# Shaping a minibinder around an arginine on a bacterial barrel protein

An arginine projected from a helix of the target, the stress responsive alpha-beta barrel domain-containing protein of *Marinomonas mediterranea*. Facing it were acidic side chains of a helical, 78-residue minibinder.

Target sequence: MLQHYVVLKYQPETPESHINEFIARMRTLEKEIEHVKYLEIGRDELKEGRSWDLILIMKFESLDSLRAYQEHPKHQDIMRFNGVYVDNIAAIDYTI

Starting binder: GAASRSRISRARARAVAERVYREKRREINRTGSPQRRRLLRNIEDDYLEVAEEQADRFASDAEAARFMRRMLAQMLDS

Predicted structure:
Amino acid sequence: MLQHYVVLKYQPETPESHINEFIARMRTLEKEIEHVKYLEIGRDELKEGRSWDLILIMKFESLDSLRAYQEHPKHQDIMRFNGVYVDNIAAIDYTI
Amino acid sequence: GAASRSRISRARARAVAERVYREKRREINRTGSPQRRRLLRNIEDDYLEVAEEQADRFASDAEAARFMRRMLAQMLDS
């Protein structure tokens, strides 16, 4: 299994409704793209100087499956939507 | 005073985004996989359209460039 972690920091003025809509769209995407074998979405609770805002924790069967997911038009639509308010992104990928 | 909120034009925002896109393309052409190069190509039209759609947010080329670098990272690295 390939682990895919994405951590997001949003702009300070980001509406709560935007983040809620992003989460909802990701849950729909999980149902529509068979390559997505696991999706966990976490929101930061501590809100400290080192804190980011949201994490996506995903699993794919392979690197090829992750690439198919990334190239999927529905994934790109969601990224275009979310990117309007994203301030920074970090990612890590590894095989378990 | 509160100056009128001057914003860059749609065409100017797009031109800024084209420069940001070309910088990333040069980087990915040197170091990226074929799949990353393809992803960058596939998103180009949508990415440039975002710049035009969001032009009203930008008071300067610098603001547009910063926003469009963040957008590009979101579209490529998520």

All structures and binding effects described here were computed, and none was measured.

The arginine, target R80, formed salt bridges with D46, E49 and E53 on the binder's second helix. The binder's third helix lay across target M79, G83 and V84 and reached target D87. Each step below altered the best design so far, called the parent, and was judged against it.

## Step 1: M71F

The substitution M71F, in the binder's third helix, was predicted to improve binding. Methionine had rested on target G83 and V84, and phenylalanine kept both while also reaching target R80. Glycine leaves the backbone exposed, and a flat ring probably covered that surface better than a flexible chain. This design became the parent.

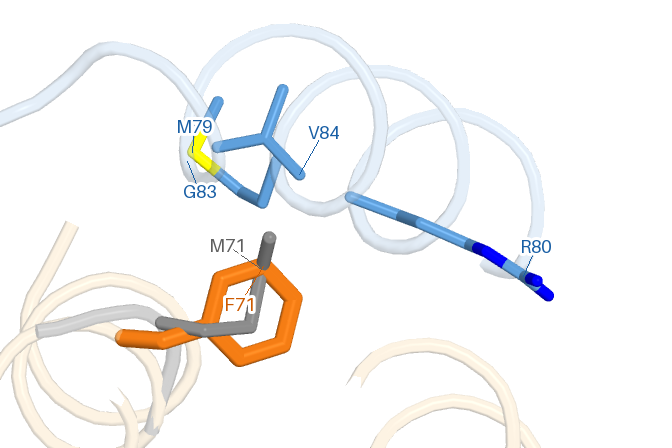
M71F, with the old side chain in gray, the new one in orange, and target M79, R80, G83 and V84 in blue. The close-ups each come from a single predicted structure, whose polar contacts are dashed; the text counts only contacts that most of the models share.

## Step 2: D77E

D77E, at the end of the binder's third helix, was predicted to be harmless but brought no gain. Either acid only grazed the target around Q70 and I89, so the extra methylene apparently had little to engage. The parent was retained.

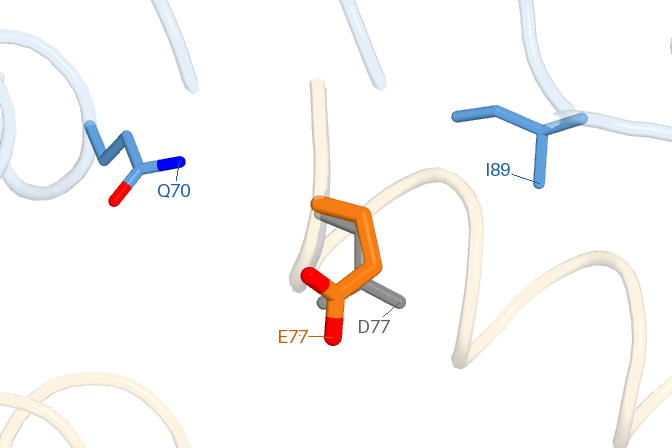
Binder D77E beside target Q70 and I89.

## Step 3: V50I

With V50I in the second helix, the design came out level in the prediction and was set aside. Isoleucine leaned on target R80 as valine had, while binder Q54 lost touch with target V84. The larger side chain found no new partner.

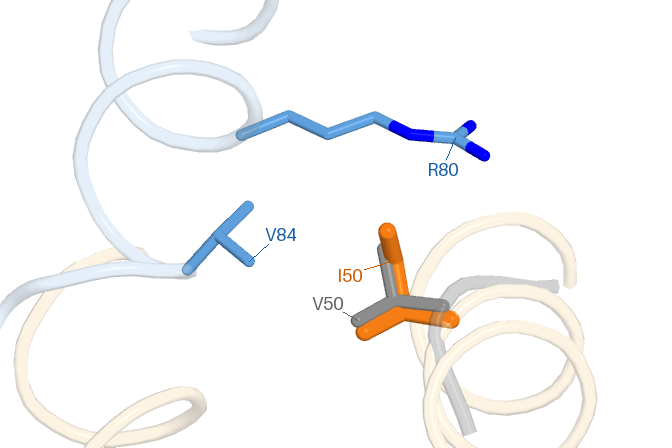
V50I with target R80 and V84.

## Step 4: D46T

D46T, also in the second helix, was predicted to be tolerated, and the parent stood. Aspartate had paired with target R80 but sat near the like charge of target D77. Threonine gave up the salt bridge, stayed against the arginine and hydrogen-bonded to target Q76. Losing both an attraction and a repulsion may have been an even trade, although contacts shifted elsewhere too.

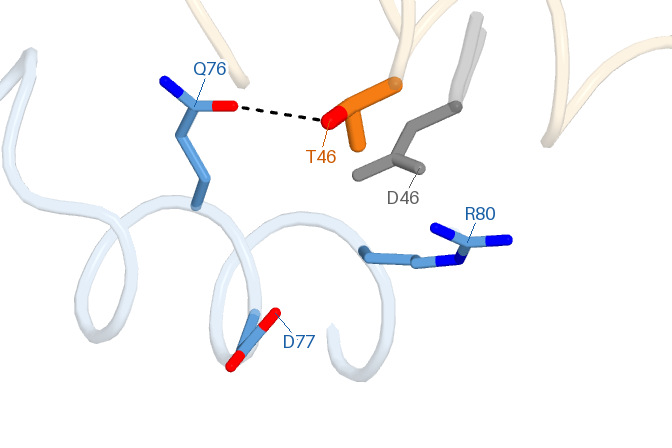
D46T among target Q76, D77 and R80.

## Step 5: D46E

At the same position, D46E was predicted to impair binding and was dropped. Glutamate lost both the salt bridge and the packing with target R80, yet remained near target D77. Unlike threonine, it seemed to keep the cost of a negative charge with nothing in return.

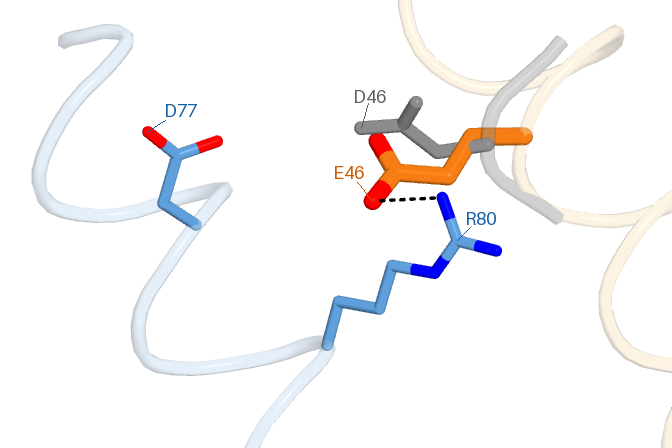
D46E with target D77 and R80.

## Step 6: L76R

L76R, late in the third helix, came out behind in the prediction and was discarded. Leucine and arginine alike only brushed target Q70, while a backbone hydrogen bond of binder S78 moved from target Q70 to target H4. These small changes did not clearly explain the loss.

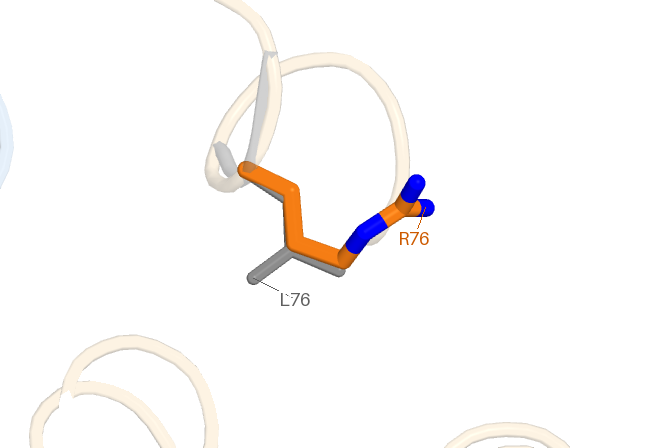
L76R, with no target residue near enough to be drawn.

## Step 7: E49Q, E53Q and S78Y

Together, E49Q and E53Q in the second helix and S78Y at the binder's C-terminus were predicted to be damaging. The glutamates had formed salt bridges with target R80, whereas neither glutamine held a lasting contact. Tyrosine left serine's place against target M79 for target V6, I89, A90 and A91, and binder Q74 came away from target M79 and G83.

The lost charge pairing was a plausible cause, but it could not be separated from the rearranged tail. None of the substitutions was kept.

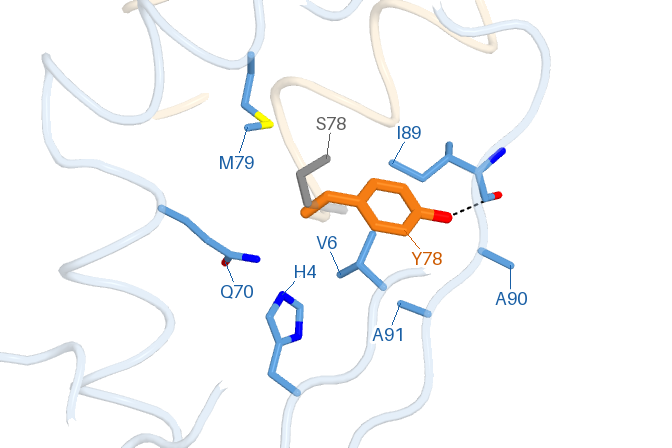
S78Y with target H4, V6, Q70, M79, I89, A90 and A91.

## Step 8: N42Q

When N42Q lengthened an amide in the second helix, the modelled interface improved. Asparagine had scarcely reached target Q76. Glutamine hydrogen-bonded to it and settled against target E71, where binder R38 also gained packing. An extra methylene apparently brought the same polar group within range, and this design became the parent.

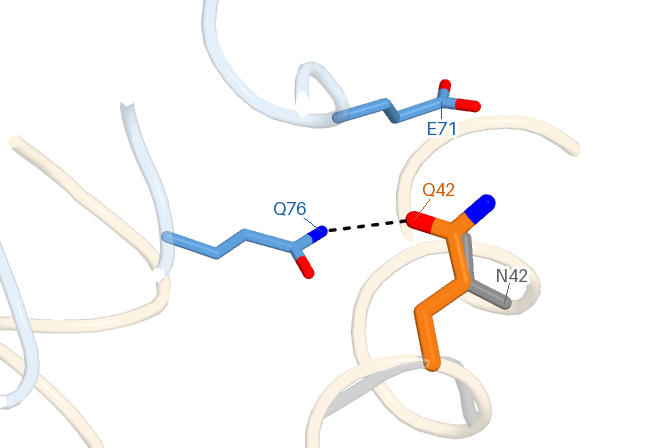
N42Q with target E71 and Q76.

## Step 9: I43V, D46T and Q74N

Combining I43V and D46T in the second helix with Q74N in the third left predicted binding about the same. Valine preserved the contact with target Q76, and threonine again shed both the bridge to target R80 and the repulsion from target D77. Asparagine kept the hydrogen bond to the backbone of target M79, though not the packing on that residue. The parent stayed.

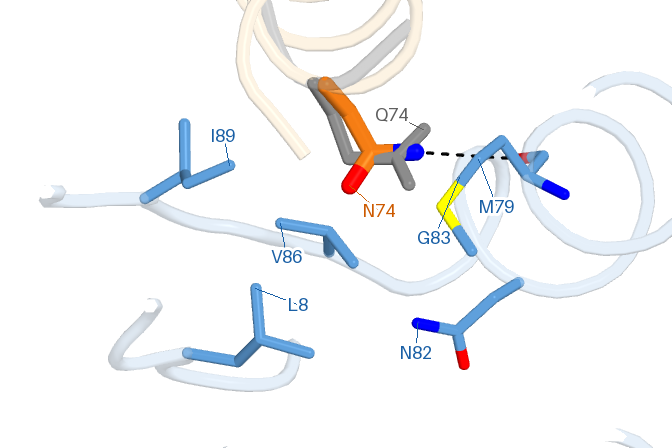
Q74N with target L8, M79, N82, G83, V86 and I89.

## Step 10: I43V, R70A and S78A

The set I43V, R70A and S78A came out ahead in the prediction and was carried forward. Valine still touched target Q76, and the terminal alanine, like serine, lay on target M79 with a backbone hydrogen bond to target Q70. In the third helix, R70A removed a salt bridge and a hydrogen bond to target D87. Nearby, binder Q74 left target G83 and gained a hydrogen bond to target N82.

The salt bridge was evidently dispensable here, but the contacts gave no clear reason for the gain, and no single substitution could take the credit.

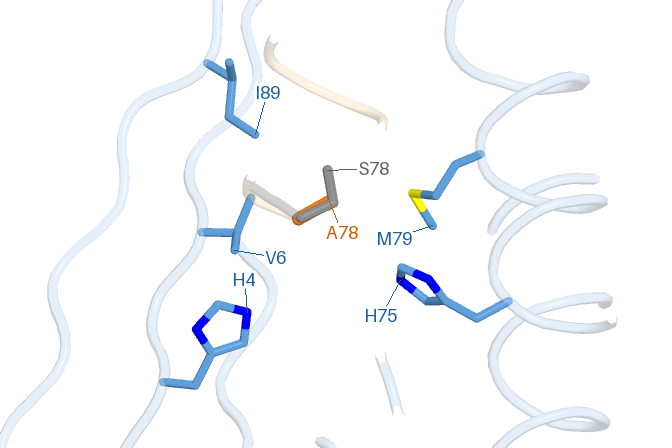
S78A with target H4, V6, H75, M79 and I89.

## Step 11: D46T, A70V and Q74N

D46T, A70V and Q74N were jointly predicted to be tolerated, without displacing the parent. Valine met target V86 and D87, which alanine had only skimmed. Asparagine held the backbone of target M79 but lost glutamine's wider contacts, including target N82, V86 and I89. Threonine lay on target R80 without a salt bridge. Gains and losses may have cancelled.

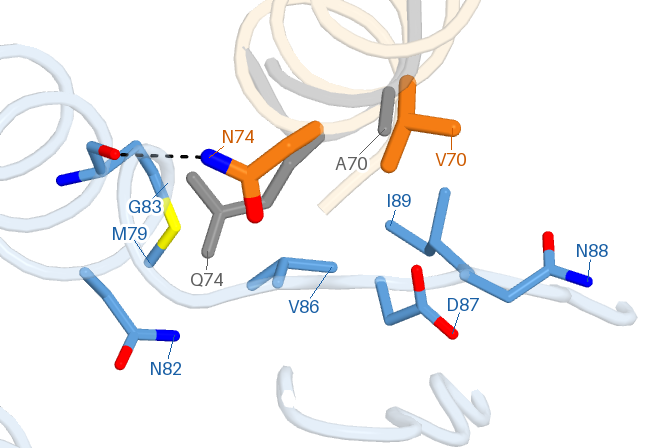
Q74N and A70V with target M79, N82, G83, V86, D87, N88 and I89.

## Step 12: A70V

Alone, A70V was predicted to be neutral and was not adopted. The larger side chain reached target V86, D87 and N88, but binder F71 lost contact with target V84. Filling space at one spot may have loosened its neighbour.

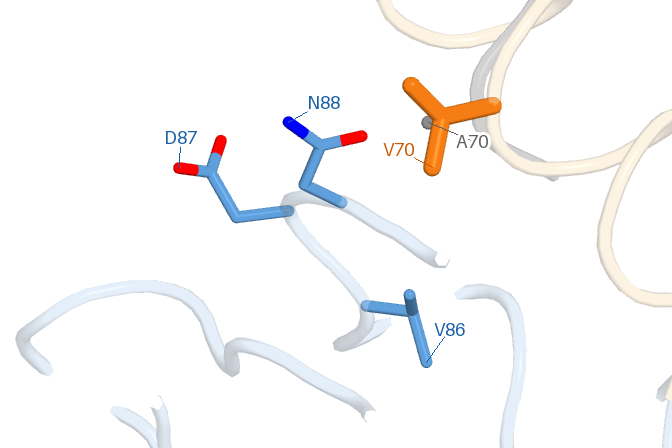
A70V beside target V86, D87 and N88.

## Step 13: A70R, Q74A and A78N

With A70R, Q74A and A78N, the modelled interface deteriorated, so the parent remained. Arginine restored the salt bridge to target D87. The terminal asparagine touched target M79 and I89, its backbone hydrogen bond switching from target Q70 to H4. Alanine at binder position 74 retained only target V86, losing the hydrogen bonds to target M79 and N82. That truncation was a likely contributor, though it was not tested alone.

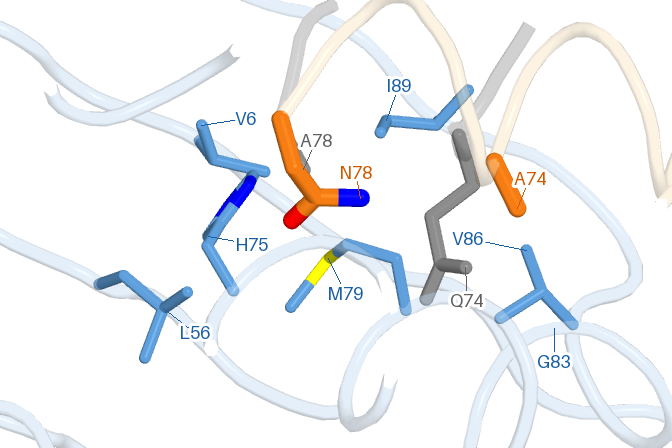
A78N and Q74A with target V6, L56, H75, M79, G83, V86 and I89.

## Step 14: S33A

S33A, in the loop before the second helix, was predicted to be harmless. Serine had made only glancing contact with target R67, and alanine made none that persisted, so the hydroxyl probably contributed little. The parent was unchanged.

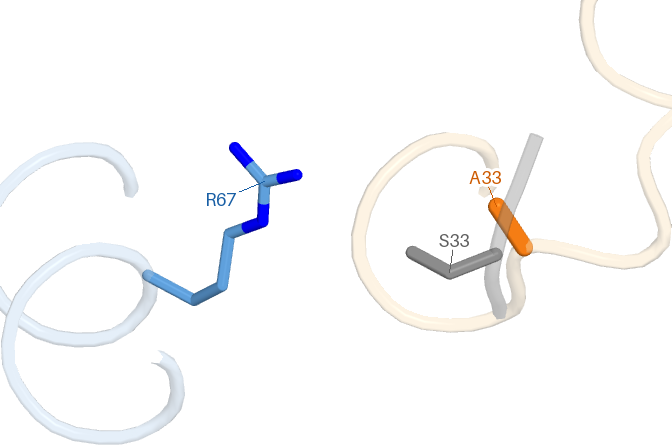
S33A near target R67.

## Step 15: Q35P, R36Q and A70V

Q35P and R36Q, early in the second helix, together with A70V, came out even in the prediction. Proline lost a hydrogen bond to target D64, and glutamine removed a positive charge beside target R67, which both positions still touched. Valine again met target V86, D87 and N88. Any relief of repulsion brought no net gain, and the set was not kept.

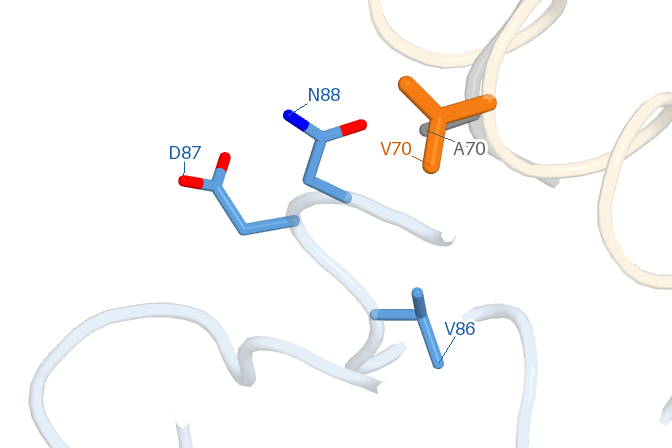
A70V with target V86, D87 and N88.

## Step 16: Q35P

By itself, Q35P was predicted to be tolerated, leaving the parent in place. Contact with target R67 survived, the hydrogen bond to target D64 disappeared, and binder Q42 gained one to target E71. Proline often fits near the start of a helix, which may explain why it cost so little.

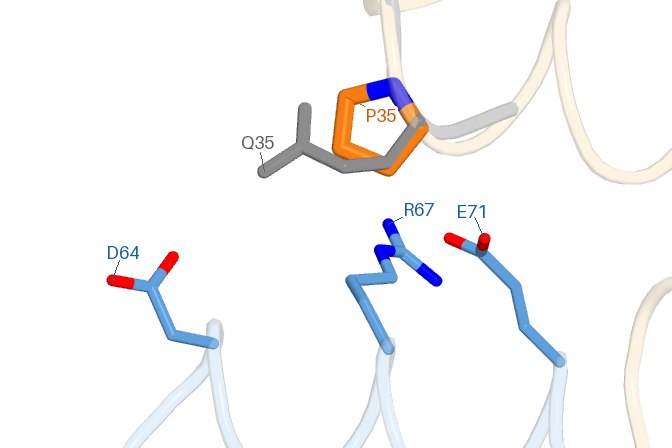
Q35P with target D64, R67 and E71.

## What the target wanted from a binder

The best design came from step 10 and carried N42Q, I43V, R70A, M71F and S78A. It was predicted to bind far better than the starting design, with a confidently modelled interface.

Final binder: GAASRSRISRARARAVAERVYREKRREINRTGSPQRRRLLRQVEDDYLEVAEEQADRFASDAEAARFMRAFLAQMLDA

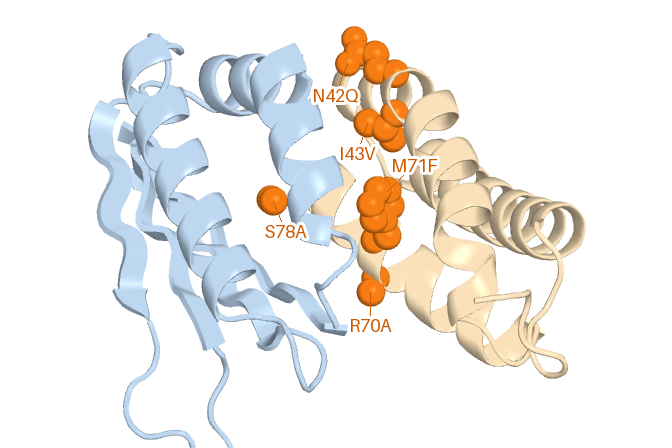
The final complex, with the target in pale blue, the binder in pale orange and the side chains that differ from the start as orange spheres.

The predictions most directly favored an aromatic ring at binder position 71, over target R80, G83 and V84, and a glutamine at binder position 42, long enough to reach target E71 and Q76. On the weaker evidence of combined substitutions, they favored acids at binder positions 49 and 53 facing target R80, an amide at binder position 74 bonding to the backbone of target M79, and small side chains at binder positions 70 and 78. Valine or isoleucine served at binder positions 43 and 50, and aspartate or threonine at 46.

The predictions argued against glutamate at binder position 46, arginine at 76, and the combinations that enlarged the terminal residue while removing either the acids at 49 and 53 or the amide at 74. Changes tried at binder positions 33, 35 and 77 made little difference, and added contacts alone did not guarantee better predicted binding.